Designing a minibinder for a Micrococcaceae PKD domain-containing protein

The binder covers an exposed strand of the target, a Micrococcaceae PKD domain-containing protein, along with neighboring loops and a patch of hydrophobic side chains. All structures and binding effects here come from computation, not measurement.

Target sequence: MNPPLTVPGAAQDIAKVTPERFSELPILASKIISQPENFSLRNGNAHLFADSATQNFNIVIFDQDVRVRAIPIAYAWNYGDGALRTLNFPGTAVPDHSFDEATSTSHVYKETGDYGVGLSTRYRGEYSTEGGPWTPIPGVANVPSAPITMSVWRTKKVLVADDCGTKPSGPGCASIFE

Starting binder, 77 residues: MIKEKIKKFVEEYKEIDEELKKSKILIIIESKDGKEEYIIYFDKKGEIQLKNASLSDEAIIATLKAVLFGGLVDDDN

A model of the two together, with the target as the first chain:
Amino acid sequence: MNPPLTVPGAAQDIAKVTPERFSELPILASKIISQPENFSLRNGNAHLFADSATQNFNIVIFDQDVRVRAIPIAYAWNYGDGALRTLNFPGTAVPDHSFDEATSTSHVYKETGDYGVGLSTRYRGEYSTEGGPWTPIPGVANVPSAPITMSVWRTKKVLVADDCGTKPSGPGCASIFE
Amino acid sequence: MIKEKIKKFVEEYKEIDEELKKSKILIIIESKDGKEEYIIYFDKKGEIQLKNASLSDEAIIATLKAVLFGGLVDDDN
Repeated sequence: MNPPLTVPGAAQDIAKVTPERFSELPILASKIISQPENFSLRNGNAHLFADSATQNFNIVIFDQDVRVRAIPIAYAWNYGDGALRTLNFPGTAVPDHSFDEATSTSHVYKETGDYGVGLSTRYRGEYSTEGGPWTPIPGVANVPSAPITMSVWRTKKVLVADDCGTKPSGPGCASIFE
Repeated sequence: MIKEKIKKFVEEYKEIDEELKKSKILIIIESKDGKEEYIIYFDKKGEIQLKNASLSDEAIIATLKAVLFGGLVDDDN
């Protein structure tokens, strides 16, 4: 029997992270964010994006300290209206977003309704044993997000009422708002 | 505060559309189930009159921008 190779700070068996072990890590799901929250207009651009990040874990295998990082690489959207979309970026908040402006992650609902929006984030893994070089973990982990509801409404009426003196009961006149 | 954000929006809007500065405007949105919410209108002085809907401040502002600037109007009449 050959003596095992000994490296300072390492056991005879070098700790490795298998695809199975990686998929068992408590990787936090991305958060689905809509802007504005849970509301859109039909035929408008519903801004949806993911709040996600690389996550770090410290585990012990064979009494060795192993650092693991889960790196998001894909975002699989289910918009709840039959549309599916997979992106390789999470998107971001858009200051002053308006429904007439498309974003890199926005979606257009064609009908009013309440839609369940789903997201699955794909992670690849890397590990470092005892502060050594990062090694890729084969395979991926797919982590589903808690769904949100998108309530899609329509603009029913826009009225301009210049003649409230003669038609005080008309839409847009002060009598409607008082 | 919603009133402060809407006042800033109205000032910007008044520079773009002279006809709407002079008018009362009513905006109604409708859900699939026929629930209606009143959003906001401008009186003849151009003063904002807020009908407080169940919508968030952000939803109100996004709707106003899309309807008034973007022409996103879904009028059945």

Every mutation is in the binder. Each design is built on and compared with the working design, the best so far.

Design 1. What follows from changing leucine 26 to tyrosine and isoleucine 27 to glutamine, both in the first strand? Result: Predicted affinity is lower. Tyr26 trades contact with target Gly172 for packing on Val158, Val160 and Ile176, plus a backbone hydrogen bond to Val158. Gln27 remains peripheral. Binder Ala66 loses its hydrogen bond to target Ser98, which may offset those gains.

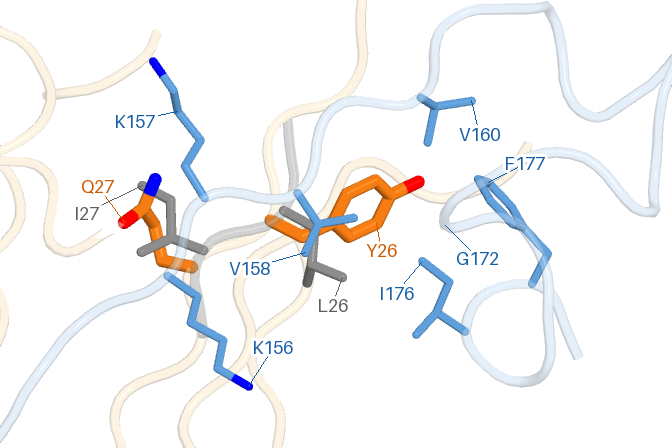
Leucine 26 to tyrosine and isoleucine 27 to glutamine near target Lys157, Val158 and Val160, with old side chains gray, new ones orange and target residues blue. Only one of the repeated predictions is pictured each time, with dashes for its possible hydrogen bonds; the text counts only contacts that most of the models share.

Design 2. How do leucine 26 to lysine, glutamate 37 to tyrosine in the second strand, and alanine 59 to isoleucine in the third helix fare? Result: Computed binding goes up, making this the working design. Lys26 hydrogen-bonds to the backbone of target Val158 and Gly172 and rests against Val160 and Phe177. Ile59 offers more hydrophobic surface to the same target residues, Pro36 and Phe39, while position 37 loosens from target Trp153. No single mutation can take the credit.

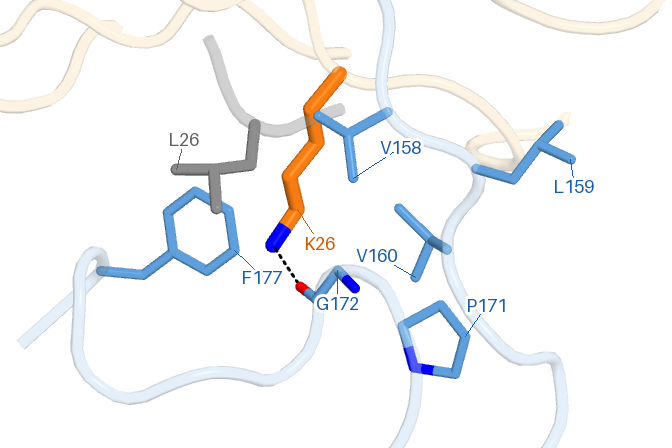
Leucine 26 to lysine beside target Val158, Val160, Gly172 and Phe177.

Design 3. What about isoleucine 16 to glutamine, isoleucine 28 to glutamine and phenylalanine 69 to arginine? Result: Predicted affinity is essentially unchanged, and the working design stays. Position 16, in the second helix, makes no lasting target contact either way. Gln28 keeps its backbone bond to target Lys156 but gives up packing there and on Val158 and Phe177. Arg69, in the third helix, gains salt bridges to target Asp100 and Glu101, perhaps compensating.

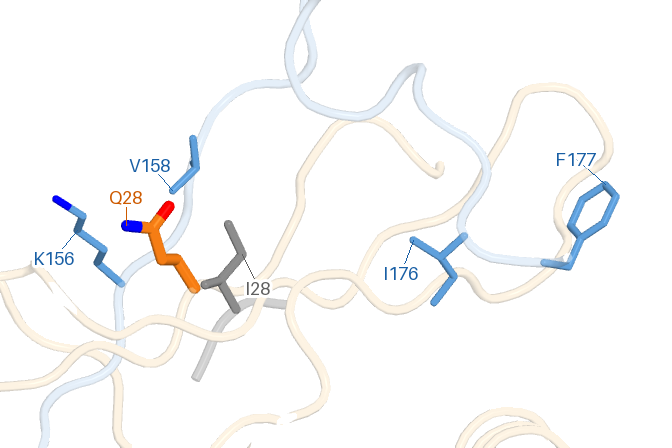
Isoleucine 28 to glutamine near target Lys156, Val158 and Phe177.

Design 4. How does the binder respond to lysine 26 to leucine, isoleucine 29 to proline and glutamate 36 to methionine, all in strands? Result: Computed binding drops steeply. Leu26 loses the hydrogen bond to target Gly172, Pro29 keeps target Trp153 but loses Thr155, and position 36 moves from Trp153 to target Ser175. Proline lacks a backbone NH and may distort the pairing strand.

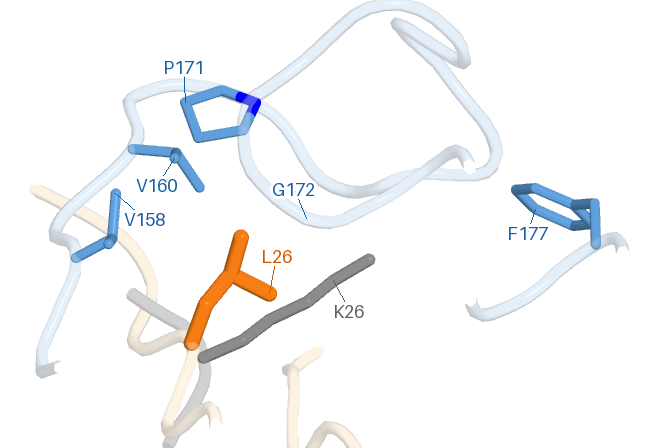
Lysine 26 to leucine beside target Val158, Val160 and Gly172.

Design 5. What comes of alanine 62 to threonine and threonine 63 to tryptophan in the third helix, with aspartate 76 to glutamate in the tail? Result: The calculation strongly disfavors them. Thr62 adds contact with target Ser98, and Trp63 with Thr155. However, position 76 loses its salt bridge to target Arg154, and binder Leu72 its hydrogen bond to Thr155. The bulkier helix face may crowd the interface.

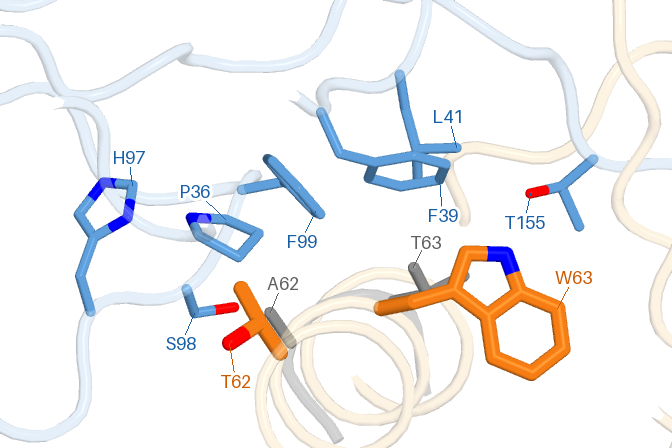
Alanine 62 to threonine and threonine 63 to tryptophan among target Pro36, Leu41, Phe99 and Thr155.

Design 6. What is the effect of glutamate 36 to alanine, leucine 55 to serine and glutamate 58 to aspartate? Result: Predicted affinity is much lower. Ala36 still meets target Trp153, but Ser55, in a loop, abandons leucine's contacts with target Phe39 and Trp153. The shorter Asp58, in the third helix, hardly reaches target Pro36. Lost hydrophobic coverage is a plausible cause.

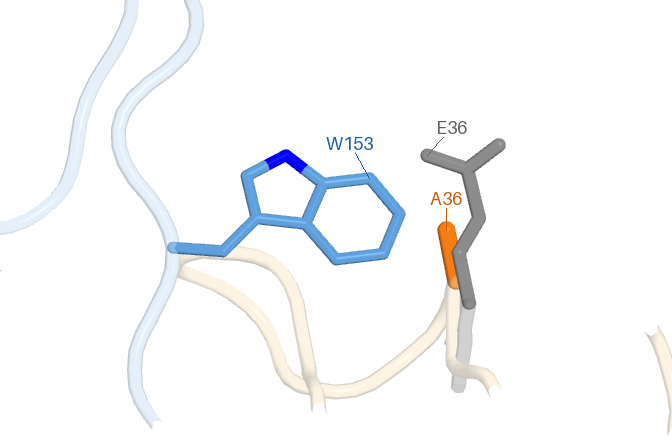
Glutamate 36 to alanine beside target Trp153.

Design 7. How about serine 23 to alanine and aspartate 33 to lysine, both in loops, with lysine 35 to valine in the second strand? Result: The calculation favors this set, which becomes the working design. Position 33, previously unengaged, now forms a salt bridge with target Asp114 and leans on Trp153, so a positive charge seems to suit it. Ala23 and Val35 only graze the target. Binder Lys5 and Glu19 also gain salt bridges, to target Asp96 and Lys157 respectively.

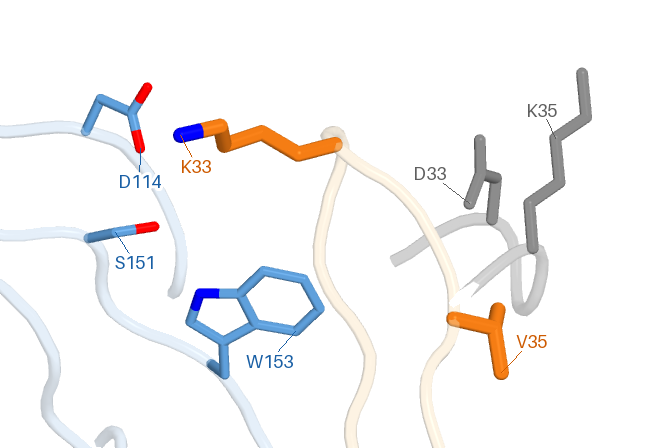
Aspartate 33 to lysine and lysine 35 to valine near target Asp114 and Trp153, with the old binder overlaid on the new pose.

Design 8. What happens with glutamate 30 to leucine in the first strand and aspartate 76 to lysine? Result: Computed binding falls sharply. Glu30 had salt bridges to target Arg154 and Lys156 and a backbone bond to Arg154; Leu30 lies against target Phe39 and Trp153 instead. Position 76 loses its bridge to Lys156. The binder shifts and its strand pairing slips by one residue, suggesting that these acids help align it.

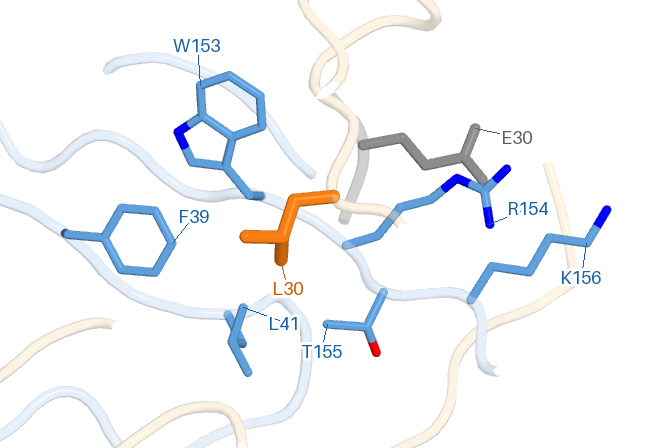
Glutamate 30 to leucine near target Phe39, Trp153, Arg154 and Lys156.

Design 9. How do glutamate 19 to leucine, in the second helix, and lysine 44 to arginine, in a loop, compare? Result: Predicted affinity is far lower. Leu19 exchanges the salt bridge with target Lys157 for packing on Leu159, and Arg44 merely brushes target Asp162 and Asp163, where lysine made no lasting contact. The lost charge pair may matter, though it hardly explains so large a drop.

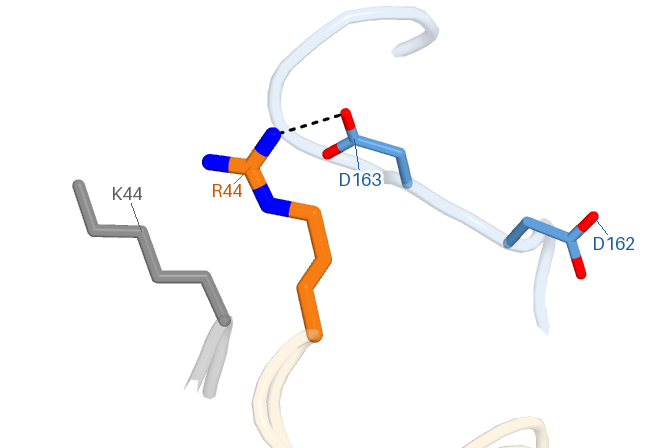
Lysine 44 to arginine near target Asp162 and Asp163, with the old binder overlaid on the new pose.

Design 10. What do isoleucine 29 to phenylalanine and alanine 62 to glycine do? Result: Computed binding rises, and both mutations join the working design. Phe29 extends isoleucine's packing on target Phe39 and Trp153 to Leu41 and Thr155. Gly62 replaces packing on target Pro36 and Phe99 with backbone hydrogen bonds to Ser98 and Phe99. The ring probably fills the hydrophobic patch better, while glycine may let the helix sit closer; their contributions cannot be separated.

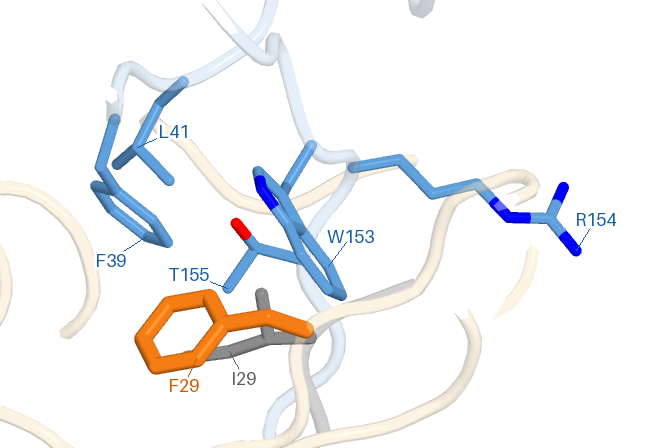
Isoleucine 29 to phenylalanine among target Phe39, Leu41, Trp153 and Thr155.

Design 11. What results from glutamate 30 to methionine and tyrosine 37 to histidine? Result: The pair is heavily disfavored by the calculation. Met30 contacts target Phe39, giving up the bonds to Arg154 and Lys156. Position 37 gains contact with target Trp153, but the binder shifts and its Phe29 leaves Phe39. The missing acid is again a likely cause.

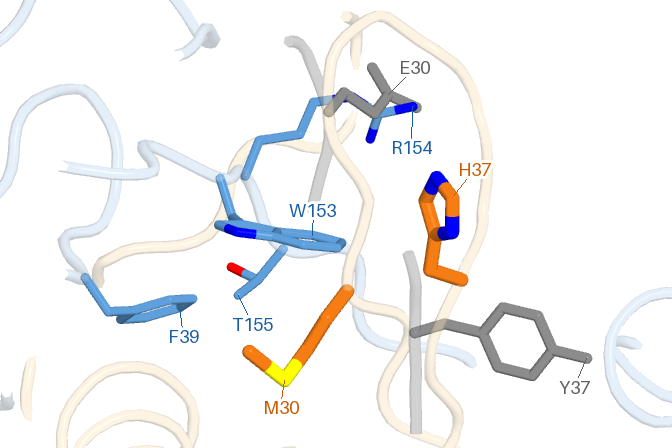
Glutamate 30 to methionine and tyrosine 37 to histidine near target Phe39, Trp153 and Arg154, with the old binder overlaid on the new pose.

Design 12. What about glutamate 19 to aspartate, with tyrosine 41 to isoleucine and lysine 51 to glutamate in the second and third strands? Result: Computed binding goes down. Asp19 touches target Leu159 but loses the bridge to Lys157, perhaps because it is too short. Positions 41 and 51 have no stable target contacts before or after.

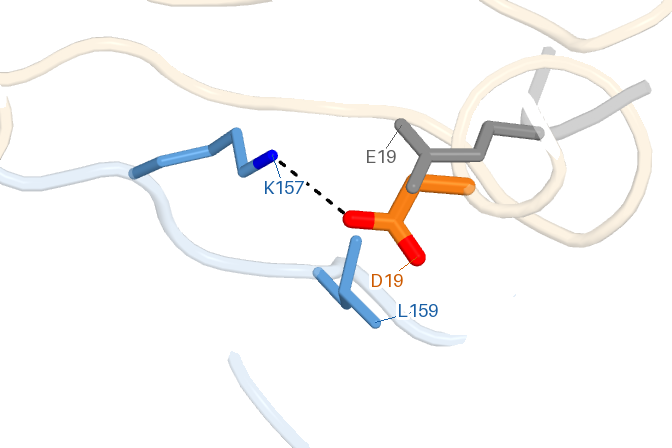
Glutamate 19 to aspartate near target Lys157 and Leu159.

Design 13. How do lysine 5 to asparagine, in the first helix, and glycine 62 to tryptophan fare? Result: Predicted affinity is greatly reduced. Asn5 forfeits the salt bridge to target Asp96. Trp62 touches target Gln35, Pro36 and His97 through Phe99, but loses the Ser98 hydrogen bond. As with threonine, bulk here may hinder a close fit.

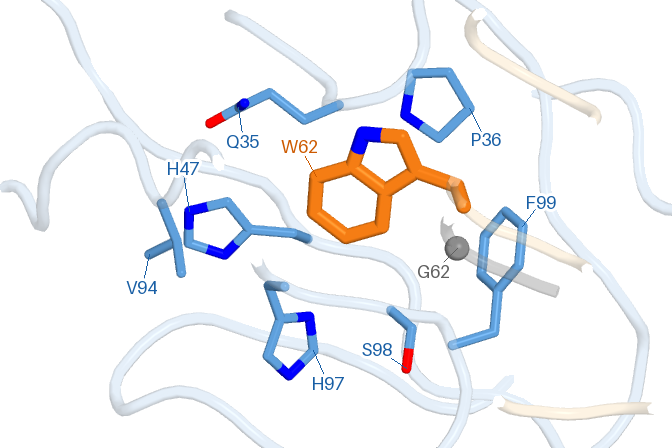
Glycine 62 to tryptophan among target Gln35, Pro36, Ser98 and Phe99.

Design 14. What follows from phenylalanine 29 to tyrosine and tyrosine 37 to tryptophan? Result: The calculation disfavors them. Tyr29 keeps the same partners, and position 37, previously free, reaches target Ile176. Binder Asp74 loses a hydrogen bond to target Thr155. Burying a hydroxyl at 29 could be costly, but the contacts give no clear answer.

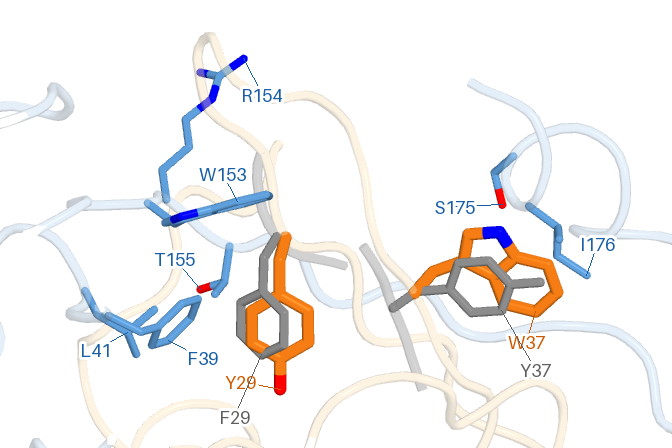
Phenylalanine 29 to tyrosine and tyrosine 37 to tryptophan near target Phe39, Trp153 and Ile176.

Design 15. What is the effect of isoleucine 25 to leucine, glutamate 30 to leucine and isoleucine 61 to valine? Result: Computed binding goes down markedly. Leu25, in the first strand, stays against target Lys157, while Val61, in the third helix, leaves target Asp96. Leu30 swaps the bonds to target Arg154 and Lys156 for packing on Thr155, and the pairing slips. Every design replacing Glu30 shifts the binder, implicating that residue.

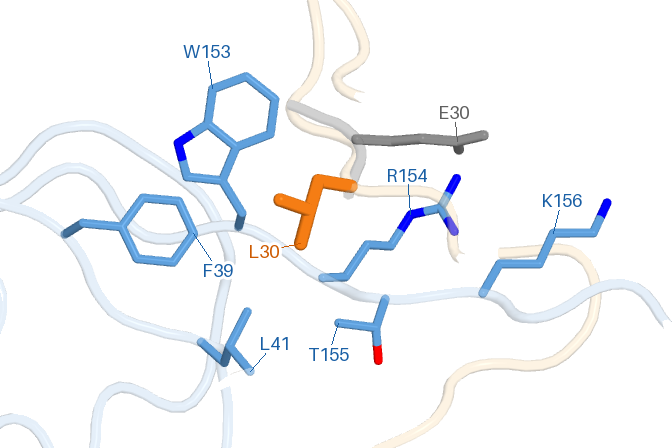
Glutamate 30 to leucine near target Arg154, Thr155 and Lys156.

The best overall is design 10, which also carries the mutations of designs 2 and 7. Its predicted affinity is far higher than the starting binder's, and its modelled interface is confident.

Final binder: MIKEKIKKFVEEYKEIDEELKKAKIKIIFESKKGVEYYIIYFDKKGEIQLKNASLSDEIIIGTLKAVLFGGLVDDDN

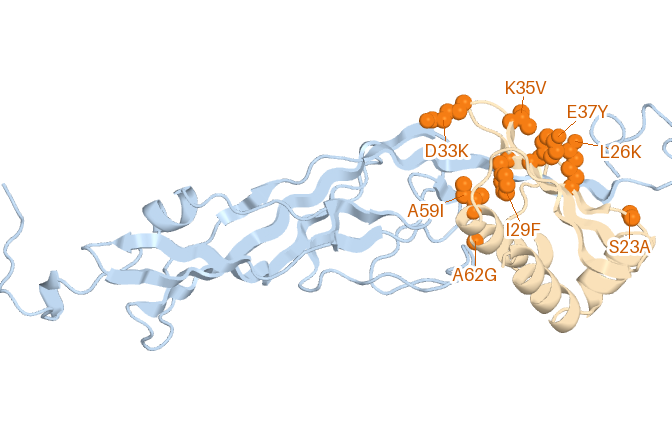
The final complex, with the target pale blue, the binder pale orange and side chains that differ from the start as orange spheres.

What does this target want? The predictions favor a strand whose positions 24, 26, 28 and 30 pair with target Val160, Val158, Lys156 and Arg154. Binder acids Glu19, Glu30, Asp74 and Asp76 meet the basic residues of that target strand, while Lys5 and Lys65 face the target's acidic loop. Phe29 and Ile59 cover the hydrophobic patch around target Phe39, and Gly62 sits against Ser98 and Phe99. Lysines at 26 and 33 also belong to the favored sets.

Although mutations were always tested in groups, the predictions argue against hydrophobic replacements for Glu30, proline at 29, bulk at 62, a small polar residue at 55, and shortening or neutralizing Glu19.